# Mutations in a minibinder against NAD(P)H-dependent oxidoreductase subunit E

Target, NAD(P)H-dependent oxidoreductase subunit E: MTPERERRGAQLVAKYPNAQSALIPFLQACQEEDGYVSGDAIRDAAELTGITPAEVESIASFYSLLFKEPVGKHVIQVCRTLSCMLRGADELRDHARMRLGLANGETSADGRFTYEEVECLAACDRAPCLQHNLEFHYDVTPEDFDRQLERWRAEEPAVTMPAE

Starting minibinder: SRRAMLARKSGAFLERLKRQYRLSQRRLDRYIGLGFDQFAKDVPKDASEAEAVDLFRFQVFRAFLPDYRAELARRNQ

A model of the two together, with the target as the first chain:
Amino acid sequence: MTPERERRGAQLVAKYPNAQSALIPFLQACQEEDGYVSGDAIRDAAELTGITPAEVESIASFYSLLFKEPVGKHVIQVCRTLSCMLRGADELRDHARMRLGLANGETSADGRFTYEEVECLAACDRAPCLQHNLEFHYDVTPEDFDRQLERWRAEEPAVTMPAE
Amino acid sequence: SRRAMLARKSGAFLERLKRQYRLSQRRLDRYIGLGFDQFAKDVPKDASEAEAVDLFRFQVFRAFLPDYRAELARRNQ
């Protein structure tokens, strides 16, 4: 654990009567720093909280807010649940794949976009839905998607990823 | 109640937990109760609503996880 991460961890732990309650805030802080929850972050969280590394991993794996591998600046998640597909989620999925040029689980070559197809059980009555950086968007048409995509692309022009 | 409000705001999280681990509603309600009891002990007085909701969810999951690990160990022999 770096000295800076140790200091931040100590600040988070001091906020709670029980150090174990700082686990998720600490993992979120690690994710903000690293772009995802690394194996080092799991071990650091275990050391900080006294929770075993195995339990930390189990918790991190359940939280859709915690990414276990590097992801793009814009994480776009489209519902694939059958009841969402009956409301046009398959049309949104096909459109998103085409416009992003990405298959499920892929990150764009410039590192800006990650696309995933997820089960969206709580929002099926508002399908087609998607999440952008874990915020829900409901009743999304292909036209709505295109407007948002243009906005996201315009915010940070594409840059070539460093080769090395 | 505060417990009921936290559970409502956590609907998607709780439903995902129930479906992913095939919990009966009775079992889920028990973990909600256990999780809330621990949440109430651990929540900072100045916690934001978002922080309180996150802590509640964490404590519900932690109340569930030991039972799941024990069940998994029995099945794997």

All structures and binding effects described here, however plausible, were computed rather than measured.

## R62Y

Binder R62, in helix 3, hydrogen-bonded to target Q20, packed against I51 and I59, and formed a salt bridge with E55. As a result of R62Y, predicted affinity increased, and this design became the incumbent. The tyrosine lay against target Q20 and I51, while binder R69 took over the bridge to E55. An aromatic ring probably suited this partly nonpolar patch better than a flexible, charged chain.

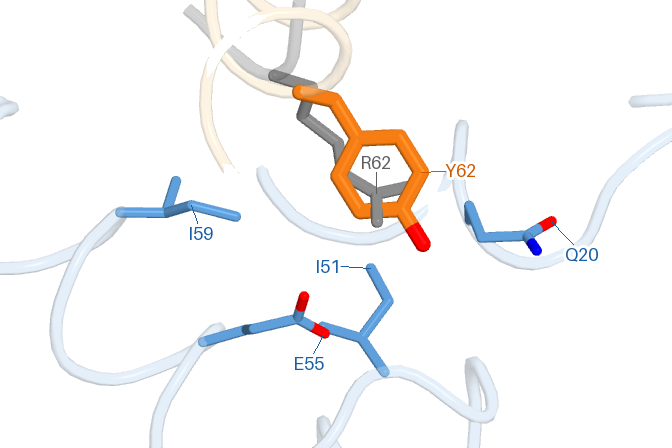
R62Y near target Q20, I51, E55 and I59, with the old side chain gray, the new one orange and target residues blue. Dashes in these pictures mark polar contacts in a single prediction; a bond that most other predictions lack is treated as absent in the text.

## D42Q

Binder D42, in helix 2, hydrogen-bonded to target S21. Were the binder to take on D42Q, the expected result would be essentially no change in binding. Glutamine kept that bond and reached target P17 and N18, bonding to the latter's backbone. These additions brought no evident benefit, and aspartate stayed.

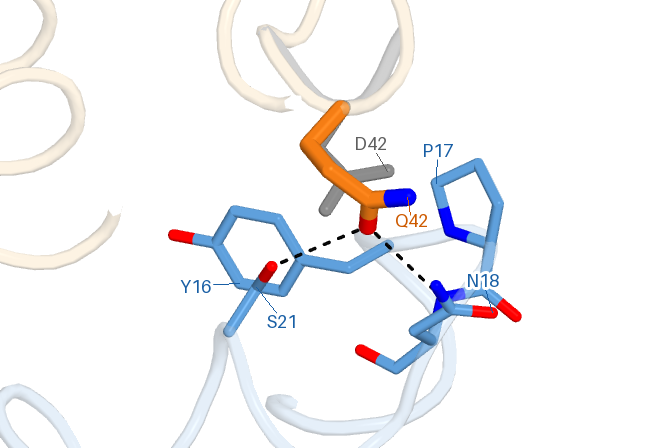
D42Q near target Y16, P17, N18 and S21, with the old binder laid onto the new pose.

## K41R

Binder K41, in helix 2, only grazed target P17. K41R yielded a binder predicted to be about equivalent to the incumbent. Arginine made the same marginal contact, as might be expected of a conservative exchange at the rim, and was not retained.

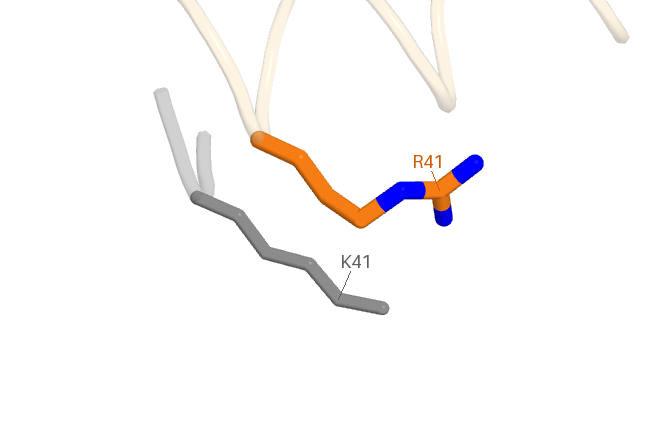
K41R, with no target residue close enough to be drawn.

## Y62V

The binder was altered by Y62V, replacing the ring that rested on target Q20 and I51. Its modelled grip was thereby loosened, and tyrosine was kept. Valine found no lasting contact, the pose shifted, and binder L65 left target I59. New contacts from binder D54 to target I24 and Q28 did not compensate. Valine was probably too short to reach the patch.

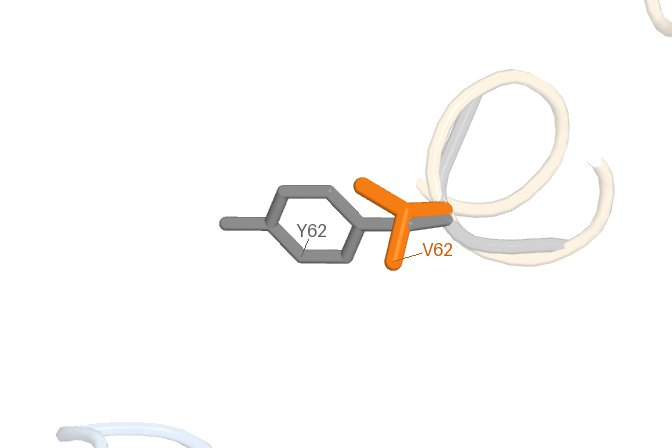
Y62V, with the old binder laid onto the new pose and no target residue close enough to be drawn.

## R16H, L17V, P44V and F61R

Binder R16 and L17 in helix 1 and F61 in helix 3 all packed against target F62. R16 also bonded to its backbone, F61 touched target I59, and the binder's loop residue P44 rested on target Y16. As a result of R16H, L17V, P44V and F61R, predicted affinity fell sharply, and the design was discarded. No reliable pose emerged. Placing arginine against a hydrophobic surface may have been costly, but no mutation could be singled out.

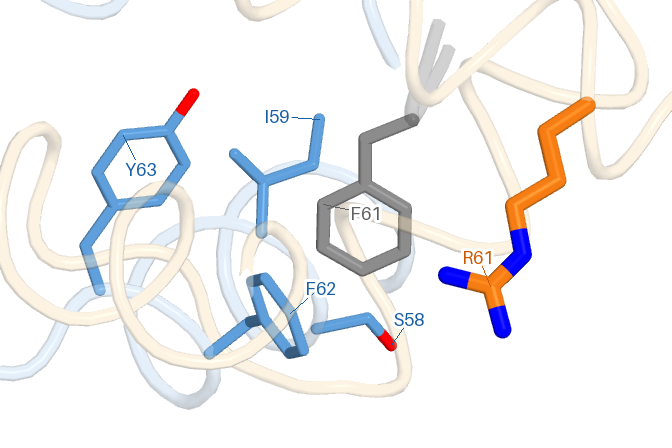
F61R near target S58, I59, F62 and Y63, with the variant laid onto the earlier design's pose.

## R57T

Binder R57, in helix 3, brushed target Y63. With R57T, the expected result was no appreciable change in binding, so the incumbent stood. Threonine remained just as peripheral, although binder F58 lost contact with target S21. The long, charged side chain apparently contributed little.

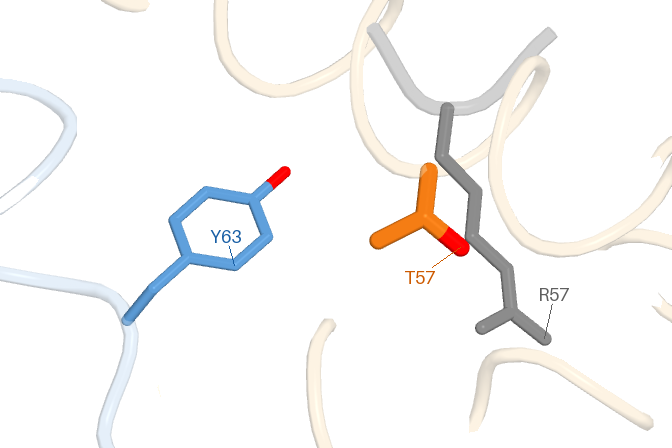
R57T beside target Y63.

## F13N

Binder F13, in helix 1, packed against target F62 and Y63. F13N yielded a far looser binder in the prediction and was rejected. Asparagine bonded to the backbone of target F62 but lost the packing on both rings, and new contacts elsewhere, including binder A12 with target C120, did not make up for it. A small polar group was probably a poor substitute for aromatic packing.

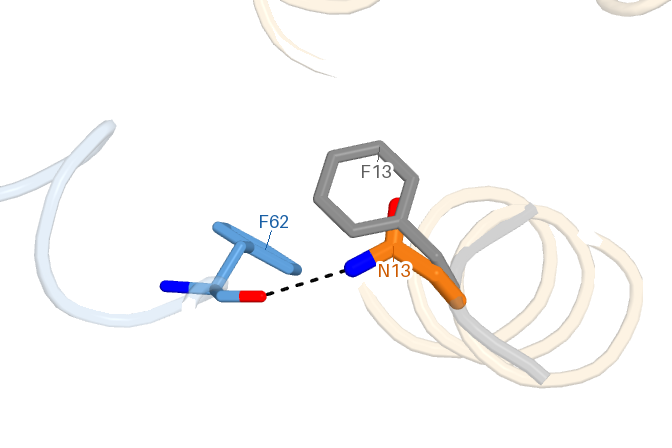
F13N beside target F62, with the old binder laid onto the new pose.

## P44I

The binder was altered by P44I, in the loop where proline met target Y16. Its predicted grip was greatly weakened, and proline stayed. The complex could not be modelled with confidence, so contacts offered no explanation. A side chain branched close to the backbone may have fitted this loop poorly.

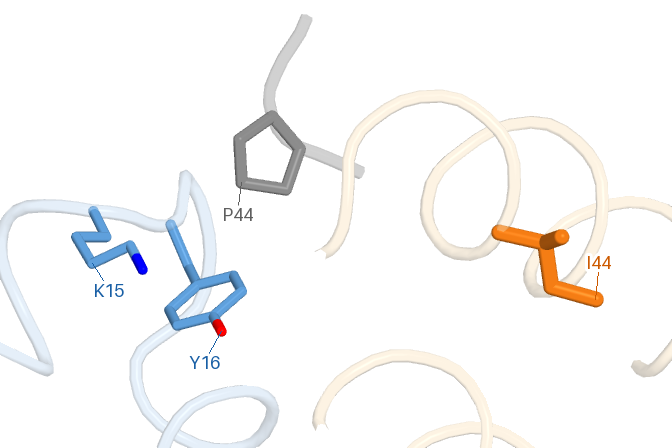
P44I near target K15 and Y16, with the variant laid onto the earlier design's pose.

## P44R

The same proline against target Y16 was next replaced by arginine. Following P44R, predicted affinity roughly held, and the incumbent was unchanged. Arginine packed on target K15, which lost its salt bridge with binder E51, while binder F58 moved from target I24 toward I51 and I59. Proline was thus not indispensable, and the difficulty with isoleucine may have been its particular shape.

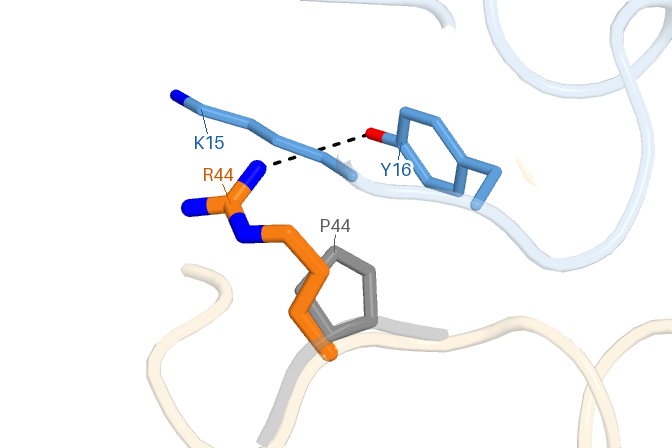
P44R near target K15 and Y16, with the old binder laid onto the new pose.

## F13L, R16Q, F58Y and Y62D

Binder F13 and R16 engaged target F62, with F13 also touching Y63. In helix 3, binder F58 lay against target Q20, S21, L23 and I24, and binder Y62 against target Q20 and I51. Were the binder to take on F13L, R16Q, F58Y and Y62D, a large loss of binding would be expected. The design had no dependable pose and was dropped. Aspartate at position 62 removed a useful ring and may have been repelled by target E55, though its effect was not isolated.

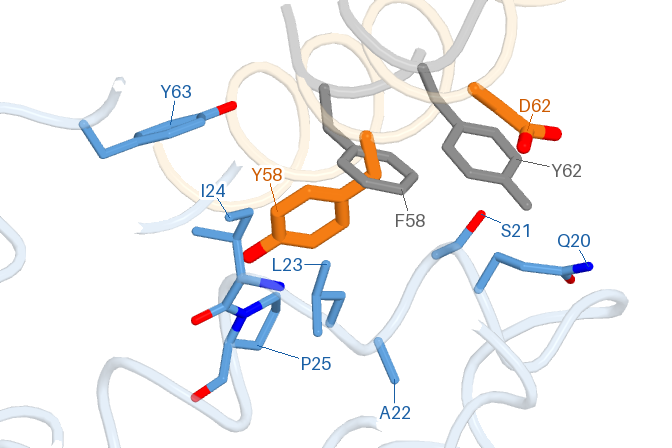
F58Y and Y62D near target Q20, S21, A22, L23, I24, P25 and Y63, with the variant laid onto the earlier design's pose.

## F13Y, L17E, D42G and F61L

Binder F13, L17 and F61 surrounded target F62, also reaching Y63 and I59 between them, while binder D42 bonded to target S21. Together, F13Y, L17E, D42G and F61L yielded a much weaker predicted binder, which was set aside. The new residues at 13, 17 and 61 still touched target F62, but binder R16 and Q20 no longer did, and glycine lost the bond to S21. A carboxylate beside the target's ring was one plausible cost among several.

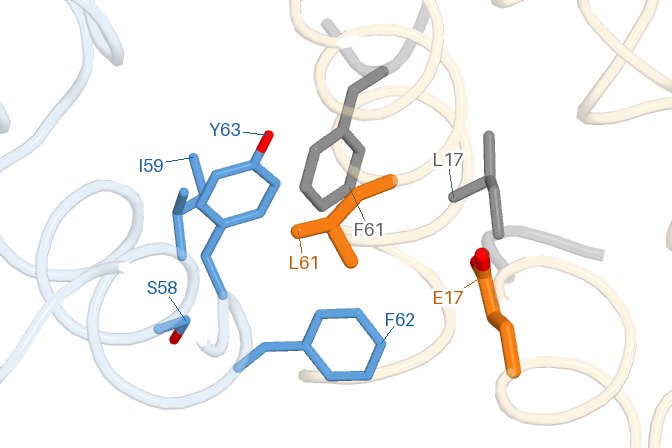
F61L and L17E near target S58, I59, F62 and Y63.

## R16M

The binder was altered by R16M, where arginine had packed on target F62 and bonded to its backbone. Its modelled grip was thereby tightened, and this design became the incumbent. Methionine kept the packing without the hydrogen bond. Binder Y62 gained target I59, and binder Y68 engaged target S58 and S61, while binder Q20 and Y21 left target F62 and binder F13 left Y63. A flexible, nonpolar chain probably suited the ring better, although the adjustments along helix 3 may also have helped.

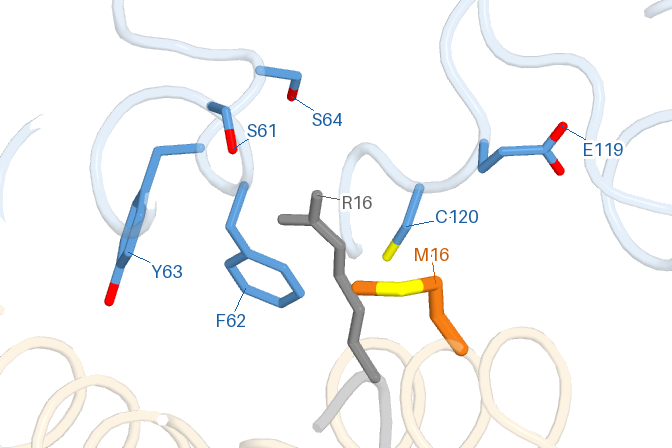
R16M near target S61, F62, Y63, S64, E119 and C120.

## R57Y, F58L, R69Y and L72F

In helix 3, binder R57 skimmed target Y63 and A122, and F58 packed on target L23 and I24. Binder R69 lay along target A54, E55 and S58, bonding to the last, and L72 grazed target S58 and S61. As a result of R57Y, F58L, R69Y and L72F, predicted affinity dropped steeply, and none was retained.

Binder Y57 packed on target Y63, L58 on target S21, L23, I24 and I59, and Y69 kept the bond to target S58, but F72 had no stable partner. Binder F13 lost target F62, and binder D42 lost N18. Disturbed packing around F62 may have mattered, but the contacts did not clearly explain so large a decline.

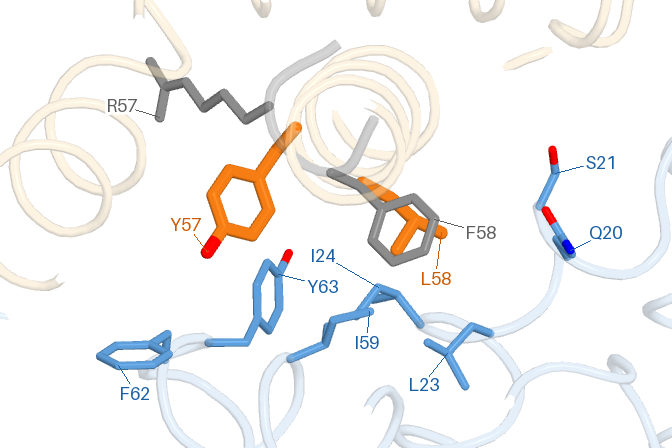
F58L and R57Y near target Q20, S21, L23, I24, I59, F62 and Y63.

## F13R

Binder F13 packed on target F62 in the incumbent. With F13R, the expected result was a severe loss of binding, so phenylalanine stayed. Arginine made no persistent contact, and binder M16 also lost target F62. Together with F13N, this suggested that the position needed a nonpolar ring, perhaps partly to hold its neighbor in place.

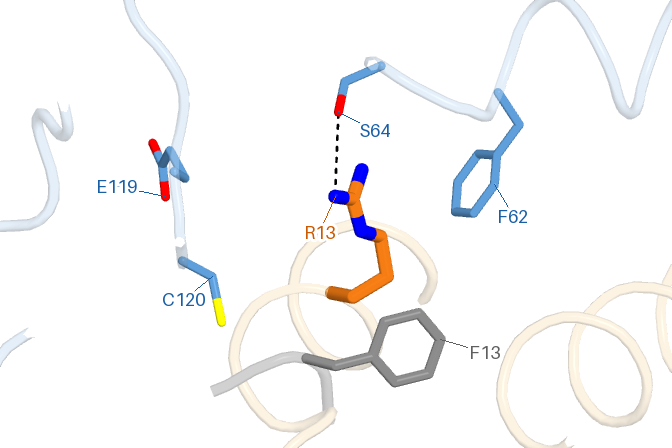
F13R near target F62, S64, E119 and C120.

## D54Q

Binder D54, in helix 3, had no regular contact with the target. D54Q yielded a binder predicted to be on a par with the incumbent and was not carried forward. Glutamine packed on target I24 and bonded to Q28, while binder L55 gained target Y16 and binder F58 gained I59. Contacts at this edge seemed to be worth little.

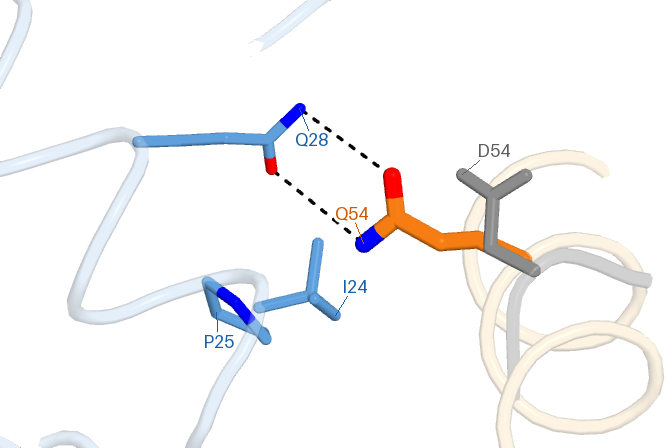
D54Q near target I24, P25 and Q28.

## D42N

The binder was altered by D42N, where aspartate now bonded to target N18 and S21 and packed on N18. Its predicted grip stayed much as it was, and the incumbent remained. Asparagine bonded only to the backbone of target N18. As with glutamine, the result suggested that negative charge was unnecessary here.

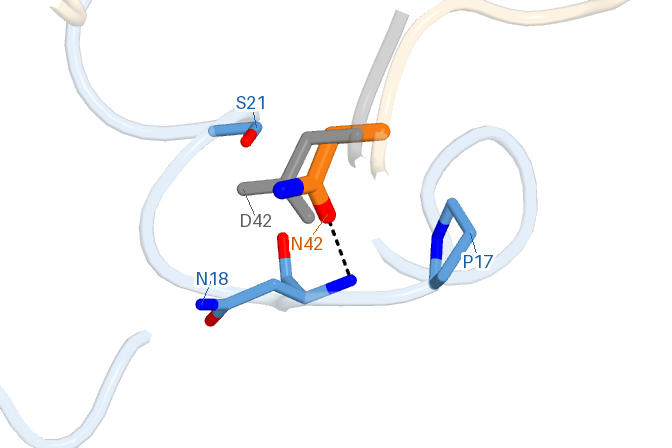
D42N near target P17, N18 and S21.

## G11R, Q20R, D42N and Q59Y

Binder G11 and Q20, in helix 1, had no consistent target contacts. Binder D42 engaged target N18 and S21, and binder Q59, in helix 3, also bonded to S21. As a result of G11R, Q20R, D42N and Q59Y, predicted affinity rose, and all were retained.

Binder R20 formed a salt bridge with target E119, and Y59 bonded to both the side chain and backbone of target S21. Binder N42 again bonded to the backbone of target N18, while R11 found no partner. Since D42N alone had been neutral, R20 and Y59 were the likeliest contributors, but neither was tested separately.

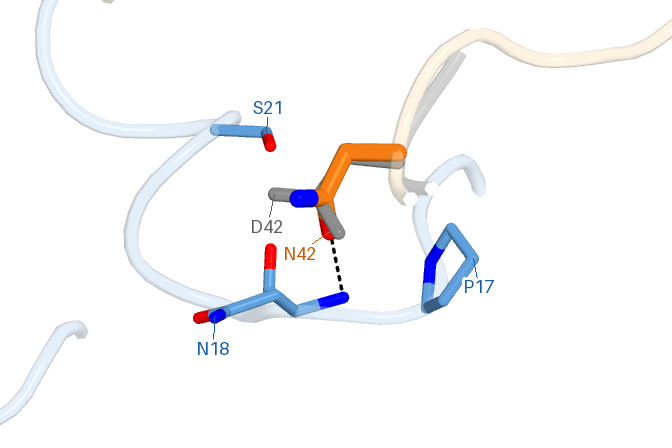
D42N near target P17, N18 and S21.

## The final design

The best design carried G11R, R16M, Q20R, D42N, Q59Y and R62Y. It had a confidently modelled interface and was predicted to bind far better than the starting minibinder.

Final sequence: SRRAMLARKSRAFLEMLKRRYRLSQRRLDRYIGLGFDQFAKNVPKDASEAEAVDLFRFYVFYAFLPDYRAELARRNQ

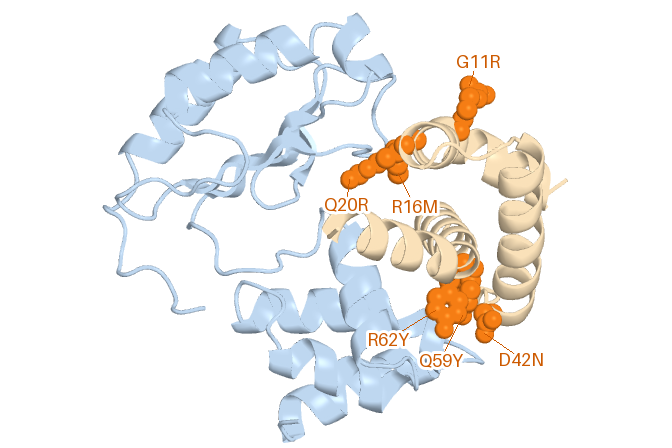
The whole final complex, with the target pale blue, the binder pale orange and side chains that differ from the start as orange spheres.

## What the predictions favored

The predictions favored nonpolar packing around target F62, supplied by binder F13, M16, L17 and F61. Phenylalanine at 13 and methionine at 16 had the most direct support. Along helix 3, they favored tyrosine at 62, reaching target Q20 and I59. The best design also kept F58 against target L23 and I24, and L65, Y68 and R69 along the target helix from A54 to F62, though these were not tested individually.

Around this core, the preferred design placed arginine at 20 opposite target E119, tyrosine at 59 beside target S21, and a polar residue at 42 near target N18. Single mutations at binder positions 41, 42, 54 and 57 made little predicted difference, even when they added contacts. The predictions argued against small polar or charged residues at 13, a short side chain at 62, isoleucine at 44, and replacing several core packing residues at once.